Mutating a nanobody against a glutaredoxin family protein

Our target is a glutaredoxin family protein from Gracilibacillus thailandensis.

Target sequence: MKGENVMKQVILYSSDHCIFCVKMKEWLKQNQISYIDKNLKKREYSQELKQYNAVGIPFILIIDNKTNDKKIVQGFQPDLVKKYLND

Starting nanobody, numbered sequentially along the chain: QVQLQESGGGLVQAGGSLRLSCAASGNISDFFAMGWYRQAPGKEREFVASITIFGNTDYADSVKGRFTISRDNAKNTVYLQMNSLKPEDTAVYYCAVAGGMFGRSESAYDYWGQGTQVTVSS

This is the structural model for those sequences.
Amino acid sequence: MKGENVMKQVILYSSDHCIFCVKMKEWLKQNQISYIDKNLKKREYSQELKQYNAVGIPFILIIDNKTNDKKIVQGFQPDLVKKYLND
Amino acid sequence: QVQLQESGGGLVQAGGSLRLSCAASGNISDFFAMGWYRQAPGKEREFVASITIFGNTDYADSVKGRFTISRDNAKNTVYLQMNSLKPEDTAVYYCAVAGGMFGRSESAYDYWGQGTQVTVSS
Repeated sequence: MKGENVMKQVILYSSDHCIFCVKMKEWLKQNQISYIDKNLKKREYSQELKQYNAVGIPFILIIDNKTNDKKIVQGFQPDLVKKYLND
Repeated sequence: QVQLQESGGGLVQAGGSLRLSCAASGNISDFFAMGWYRQAPGKEREFVASITIFGNTDYADSVKGRFTISRDNAKNTVYLQMNSLKPEDTAVYYCAVAGGMFGRSESAYDYWGQGTQVTVSS
């Protein structure tokens, strides 16, 4: 069986010109949180984010793999990310 | 580095109109939001208007209904149409771009233009 138990999926929408996106990536790395980076250079990711009516990036989508429940964090809010990962 | 250049300022009579332009050296589609701020002599710089890459807009109450922010991605330019101008609108107007945040806080905006003077005479 696999050596890890992944309960949540983390998706980060980001851009290269976003200072707080860089800080969020650093924080996620330091806390050993795996994530999928969706850079807004790609039109498909920009269109995904538009459908959420986003008001900022870094935009983090946390999906509970068991229930498919979704939590959203907009902006650099690592304490809220940590809270949603522990729920 | 992104460079921003405002134009379209000048002297106008109260009740008149001006259209400000902000040309960017980088691709404006790479920024989450663009905005306009203004600073009158002896006052703190204040939010005027902003627009996101998705077209969502925000306006200060003092300009709502009179000012319209818009963008032209093909020309890499953001505009501020100012109608029904009042002497209280007299200020230096600054264009700014934000890499990540949509909102009114100046701290969300990473790059700023040099400003263009708007003077509204009574």

Every structure and effect we discuss is a model's prediction, unverified by experiment.

1. Following F32G in CDR1 and D110T in CDR3, the nanobody is predicted to bind the target more weakly. These mutations remove an aromatic ring and a negative charge. Neither this design nor the parent sequence, our best so far, has a reliable placement on the target, so contacts cannot tell us why.

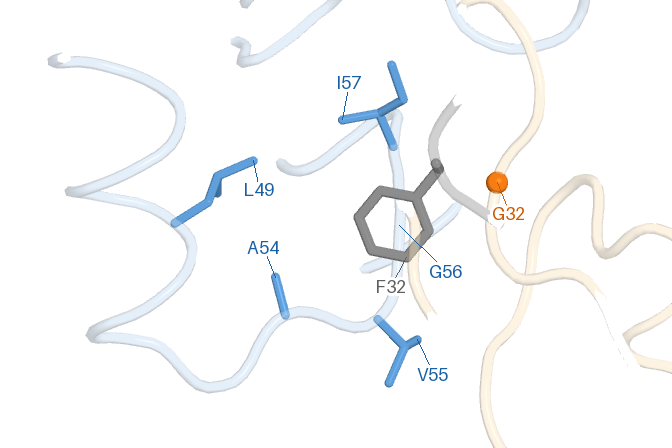
F32G near target Ala54 to Ile57, with the old side chain gray, the new one orange and target residues blue. Each close-up shows one of several predicted models, with close polar atoms joined by dashes; only those that persist from model to model count as bonds in the text.

2. Assuming the binder acquires F32S and, in CDR3, F102G, we expect a less stable complex. Both phenylalanines give way to small residues. Losing hydrophobic surface may be the cost, though the binding geometry remains uncertain.

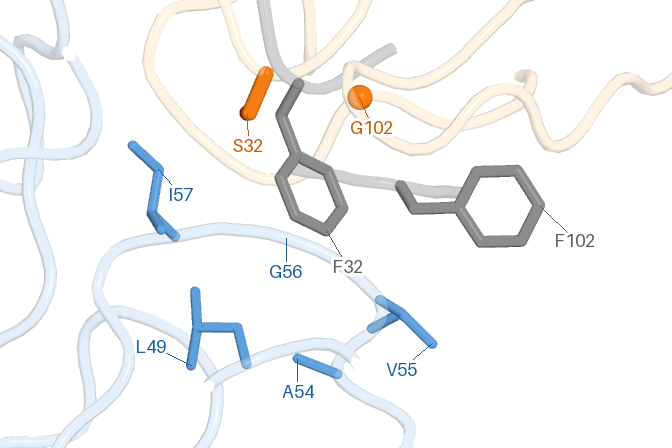
F32S and F102G, with target Leu49 and Ala54 to Ile57.

3. For the variant with F32L and the CDR3 mutation G100I, the modelled interface binds about as well as before. Position 32 stays hydrophobic and position 100 gains a branched side chain. No clear pose emerges, and we keep the parent sequence.

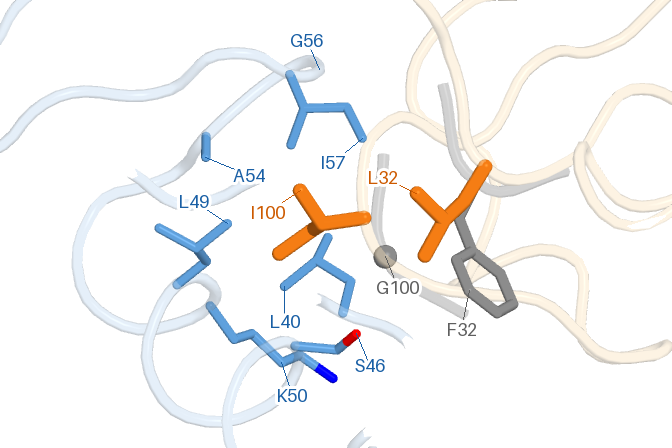
G100I and F32L near target Leu40, Leu49 and Ile57, with the old binder laid onto the new pose.

4. Following F32S and F102I, predicted binding is weaker. Keeping binder position 102 hydrophobic is not enough alongside Ser32, and again we have no trustworthy contacts to read.

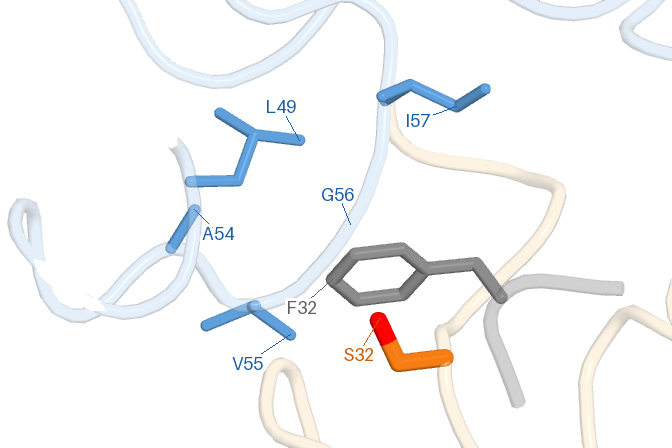
F32S, with target Leu49 and Ala54 to Ile57.

5. With F32Y and D110Y, the complex is expected to be less stable. Position 32 keeps its ring and gains a hydroxyl, while position 110 trades charge for bulk. The pose stays unresolved, and either mutation could be responsible.

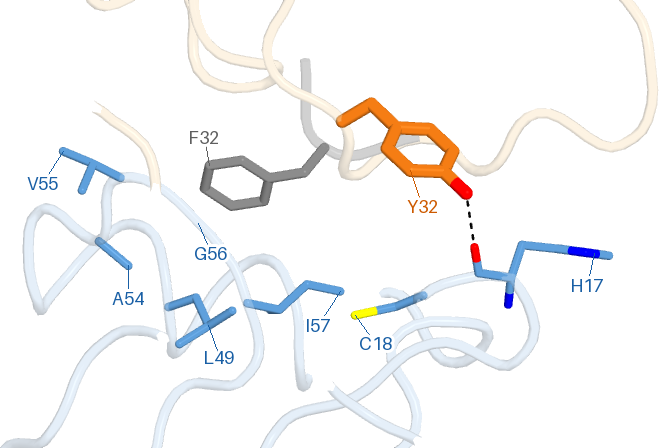
F32Y, with target His17, Cys18 and Ala54 to Ile57.

6. For the variant with F31T in CDR1 and G99V in CDR3, the computed interface binds worse. Both new residues branch close to the backbone, which can restrict a loop, but without a dependable pose that is only a guess.

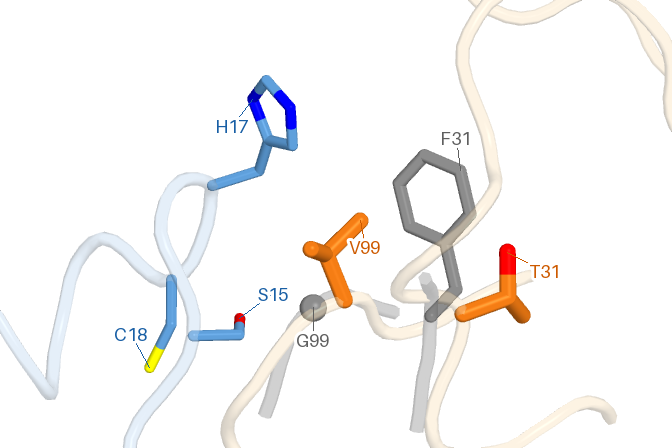
G99V and F31T, with target Ser15, His17 and Cys18.

7. Following F54W in CDR2 and D110N, the nanobody is predicted to bind about as strongly as before. Enlarging the ring and neutralizing the acid leave its placement in doubt, so the parent sequence stands.

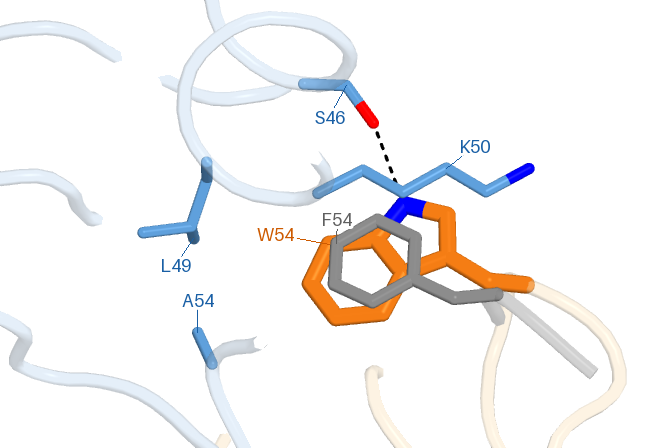
F54W, with target Ser46, Leu49, Lys50 and Ala54.

8. Should the binder acquire F32H and G99E, we expect a less stable complex. Both mutations add polarity, but the model offers no firm pose to explain the result. We still hold the starting sequence.

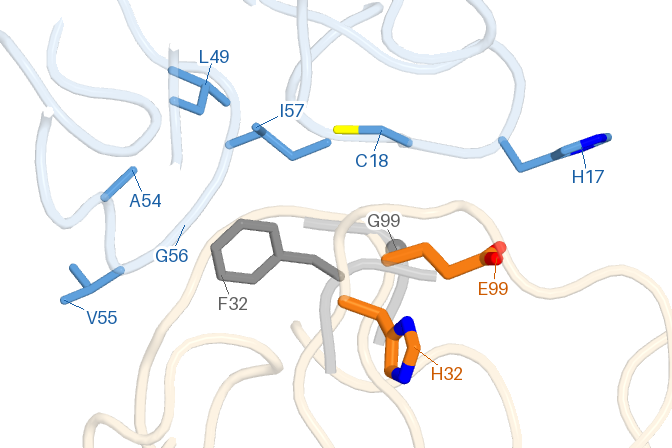
F32H and G99E, with target His17, Cys18 and Ala54 to Ile57.

9. For the G99L and G100D variant, the interface is predicted to bind far better, and a confident pose appears. The binder's Asp100 packs against target Cys18 and Ile57 and forms a backbone-to-backbone hydrogen bond with Ile57. Leu99 only grazes target Ser15, His17 and Ile57. Replacing adjacent glycines may stiffen CDR3 in a shape that suits backbone pairing, though we cannot divide the credit. This becomes the parent sequence.

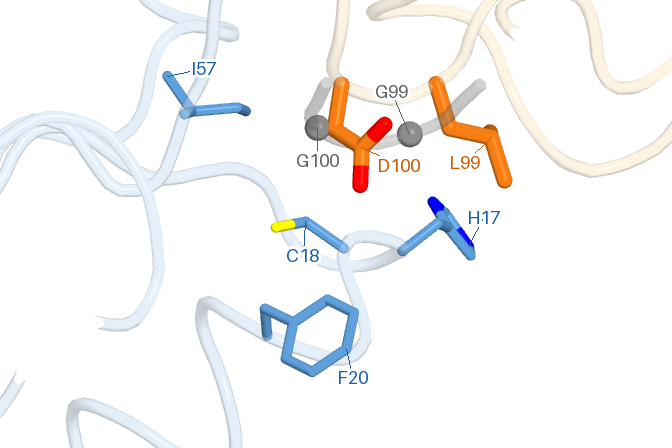
G100D and G99L, with target His17, Cys18, Phe20 and Ile57.

10. Following F54Y and the CDR3 mutation A108L, predicted binding is stronger. The binder's Phe54 lies against target Ser46, Gln47, Leu49, Lys50 and Ala54. Tyr54 gives up Ser46 and Gln47, reaches Asn53, and hydrogen bonds to the backbone of target Ala54. Meanwhile, binder Asn56 loses its hydrogen bond to target Asn53. Position 108 makes no lasting contact before or after, so tyrosine, which combines a packing ring with a polar tip, is the likelier cause. We carry both mutations forward.

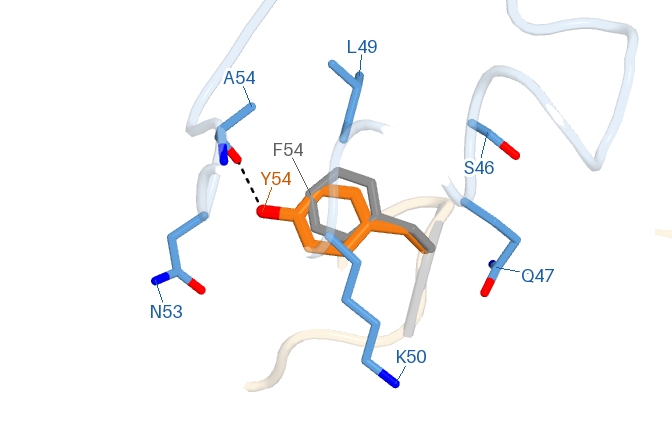
F54Y, with target Ser46, Gln47, Leu49, Lys50, Asn53 and Ala54.

11. Assuming the binder acquires I28L and F32W, both in CDR1, the modelled complex is far less stable. Ile28 rests on target His17, a contact Leu28 does not hold. Phe32 sits against target Leu40 and the loop from Ala54 to Ile57; Trp32 keeps these and adds Leu49. Elsewhere, binder Asp30, Ile53 and Tyr54 lose their packing on target Lys41, Leu40 and Asn53, respectively. The larger ring may push its neighbors away, although the change at 28 could matter too.

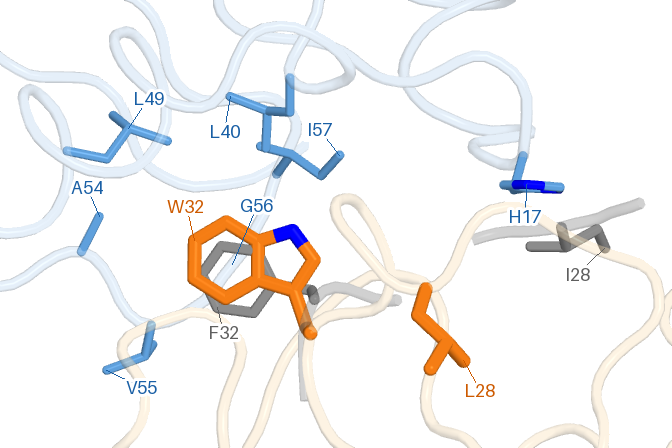
F32W and I28L, with target His17, Leu40, Leu49 and Ala54 to Ile57.

12. For the D100Y and F102G variant, the interface is predicted to bind far worse. In the parent sequence, Asp100 pairs its backbone with target Ile57, while Phe102 does the same with target Val55 and packs against it. The variant has no reliable pose. Bulk at 100 or flexibility at 102 could plausibly upset this pairing.

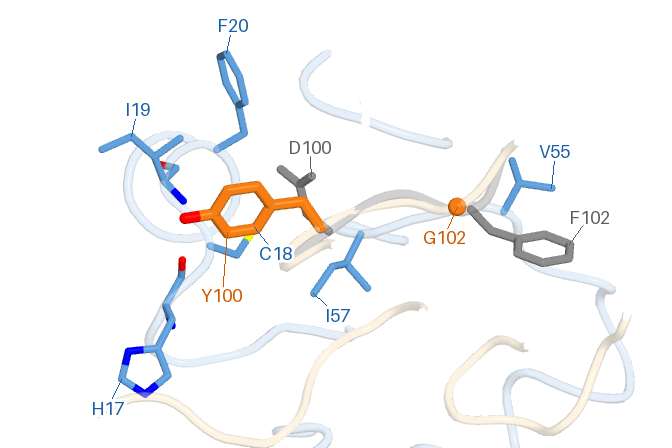
D100Y and F102G near target Cys18, Val55 and Ile57, with the variant laid onto the earlier design's pose.

13. Following L99M and D100S, we expect much weaker binding. Met99 packs on target His17, which Leu99 only brushes. Ser100 keeps the packing and backbone bond with target Ile57 but loses Cys18. Binder Phe32 also leaves target Leu40, while the backbone of Asp30 gains a hydrogen bond to target Ser15. So the bond to Ile57 is not sufficient, and the side chains in this part of CDR3 seem to matter as well.

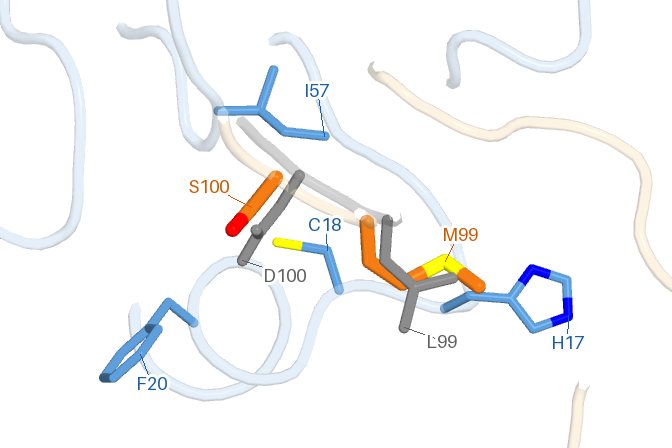
D100S and L99M, with target His17, Cys18, Phe20 and Ile57.

14. With I53V in CDR2 and L99Q, the computed complex is far less stable. The binder's Ile53 spans target Leu40 and Ser46, whereas the shorter valine reaches only Ser46. Gln99 packs on target His17, as Met99 does. This design and the previous one both replace Leu99 and lose a contact with target Leu40, so either feature may underlie the drop.

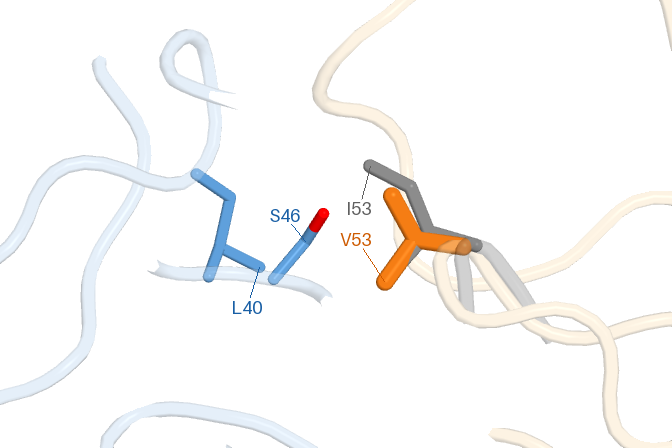
I53V, with target Leu40 and Ser46.

15. For the variant with D30L in CDR1 and N56R in CDR2, the interface is predicted to bind better. Asp30 packs only on target Lys41; Leu30 keeps that contact and adds Leu40, a natural partner for a hydrophobic side chain. Binder Asn56 scarcely meets target Asn53, while the longer Arg56 hydrogen bonds to its backbone. Either gain could help, and both mutations enter the parent sequence.

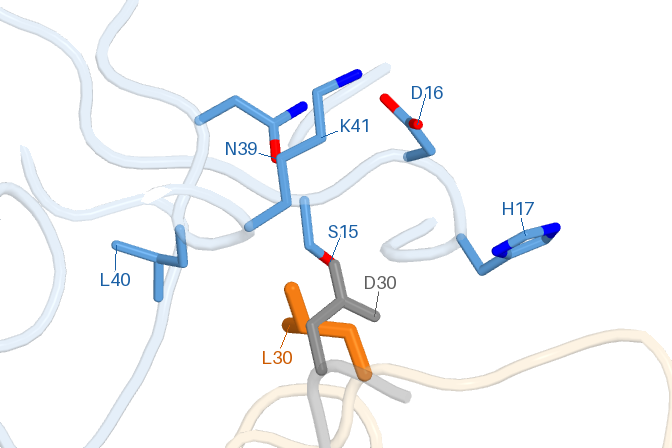
D30L, with target Ser15, His17, Leu40 and Lys41.

16. Following Y54N and R56T, predicted binding is much weaker. In the current parent sequence, Tyr54 covers target Gln47, Leu49, Lys50, Asn53 and Ala54, and Tyr54 and Arg56 both hydrogen bond to the target's backbone. With the replacements, the model no longer places the nanobody confidently. They are polar but short, and probably lack the reach and packing surface.

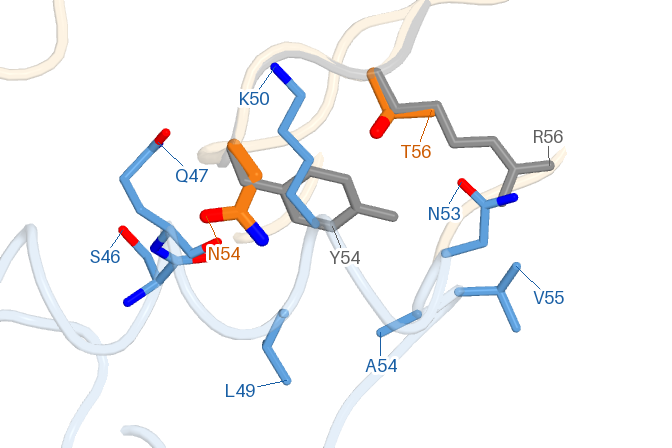
Y54N and R56T near target Leu49, Lys50, Asn53 and Ala54, with the variant laid onto the earlier design's pose.

17. If the binder acquires F32L and Y54T, we expect a far less stable complex. This removes the ring against target Leu40 and Ala54 to Ile57, along with the ring against Leu49 and Lys50, and the pose becomes uncertain. Threonine has a hydroxyl, but presumably cannot put it where tyrosine does. The design with F32L and G100I is roughly neutral, but lacks a defined interface, so it says little about leucine here.

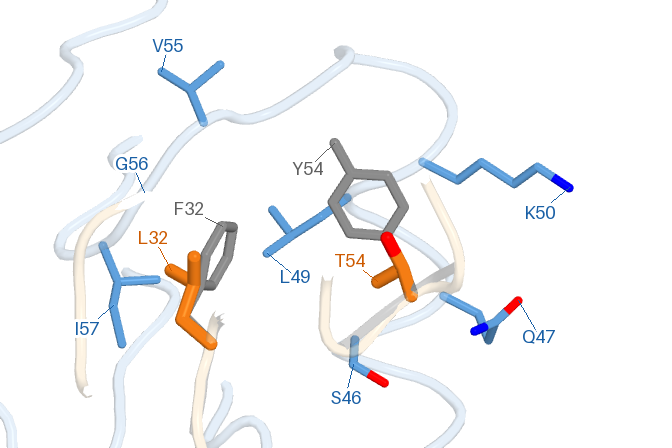
F32L and Y54T near target Leu49, Lys50 and Val55 to Ile57, with the variant laid onto the earlier design's pose.

18. For the Y54R and L99G variant, the modelled interface binds far worse. No dependable pose remains. Arginine replaces the ring that packs on target Leu49 and Lys50 with a positive charge, which the lysine may repel. Glycine removes Leu99's light contacts and may loosen CDR3. We keep the parent sequence.

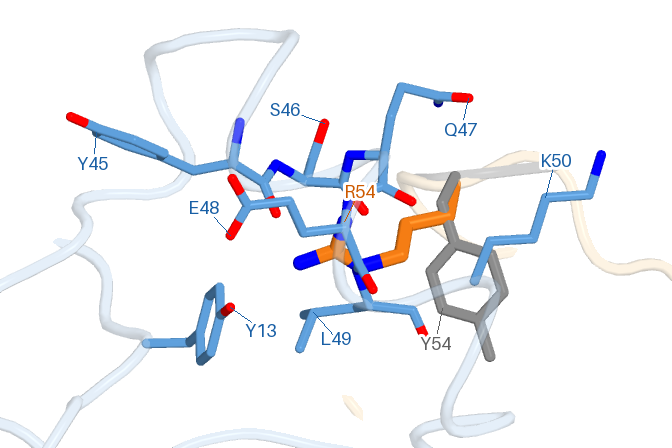
Y54R near target Ser46 to Lys50, with the variant laid onto the earlier design's pose.

Our best design is therefore design 15, carrying D30L, F54Y, N56R, G99L, G100D and A108L. It has a confident modelled interface and is predicted to bind far better than the starting nanobody.

Final sequence: QVQLQESGGGLVQAGGSLRLSCAASGNISLFFAMGWYRQAPGKEREFVASITIYGRTDYADSVKGRFTISRDNAKNTVYLQMNSLKPEDTAVYYCAVALDMFGRSESLYDYWGQGTQVTVSS

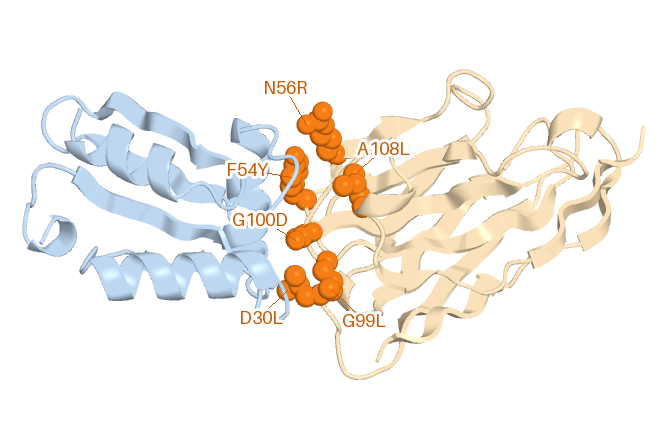
The final complex, with the target pale blue, the binder pale orange and side chains that differ from the start as orange spheres.

So what does this target want? The predictions favor a binder that engages the target's loop from Asn53 to Ile57, forming hydrogen bonds to its backbone. In CDR3, Asp100 pairs with target Ile57 and packs on Cys18, while Phe102 pairs with and packs on target Val55. Leu99 is favored beside them, perhaps for loop shape. In CDR2, position 54 suits an aromatic ring with a hydroxyl, and position 56 a long hydrogen-bond donor such as arginine. Hydrophobic side chains complete the interface: binder Leu30, Phe32 and Ile53 around target Leu40, and binder Ile28 on target His17.

The predictions argue against small or charged residues at binder position 54, glycine at 99 or 102, tyrosine or serine at 100, tryptophan at 32 and shortening Ile53. Because every mutation comes with a partner, these preferences remain inferences from pairs.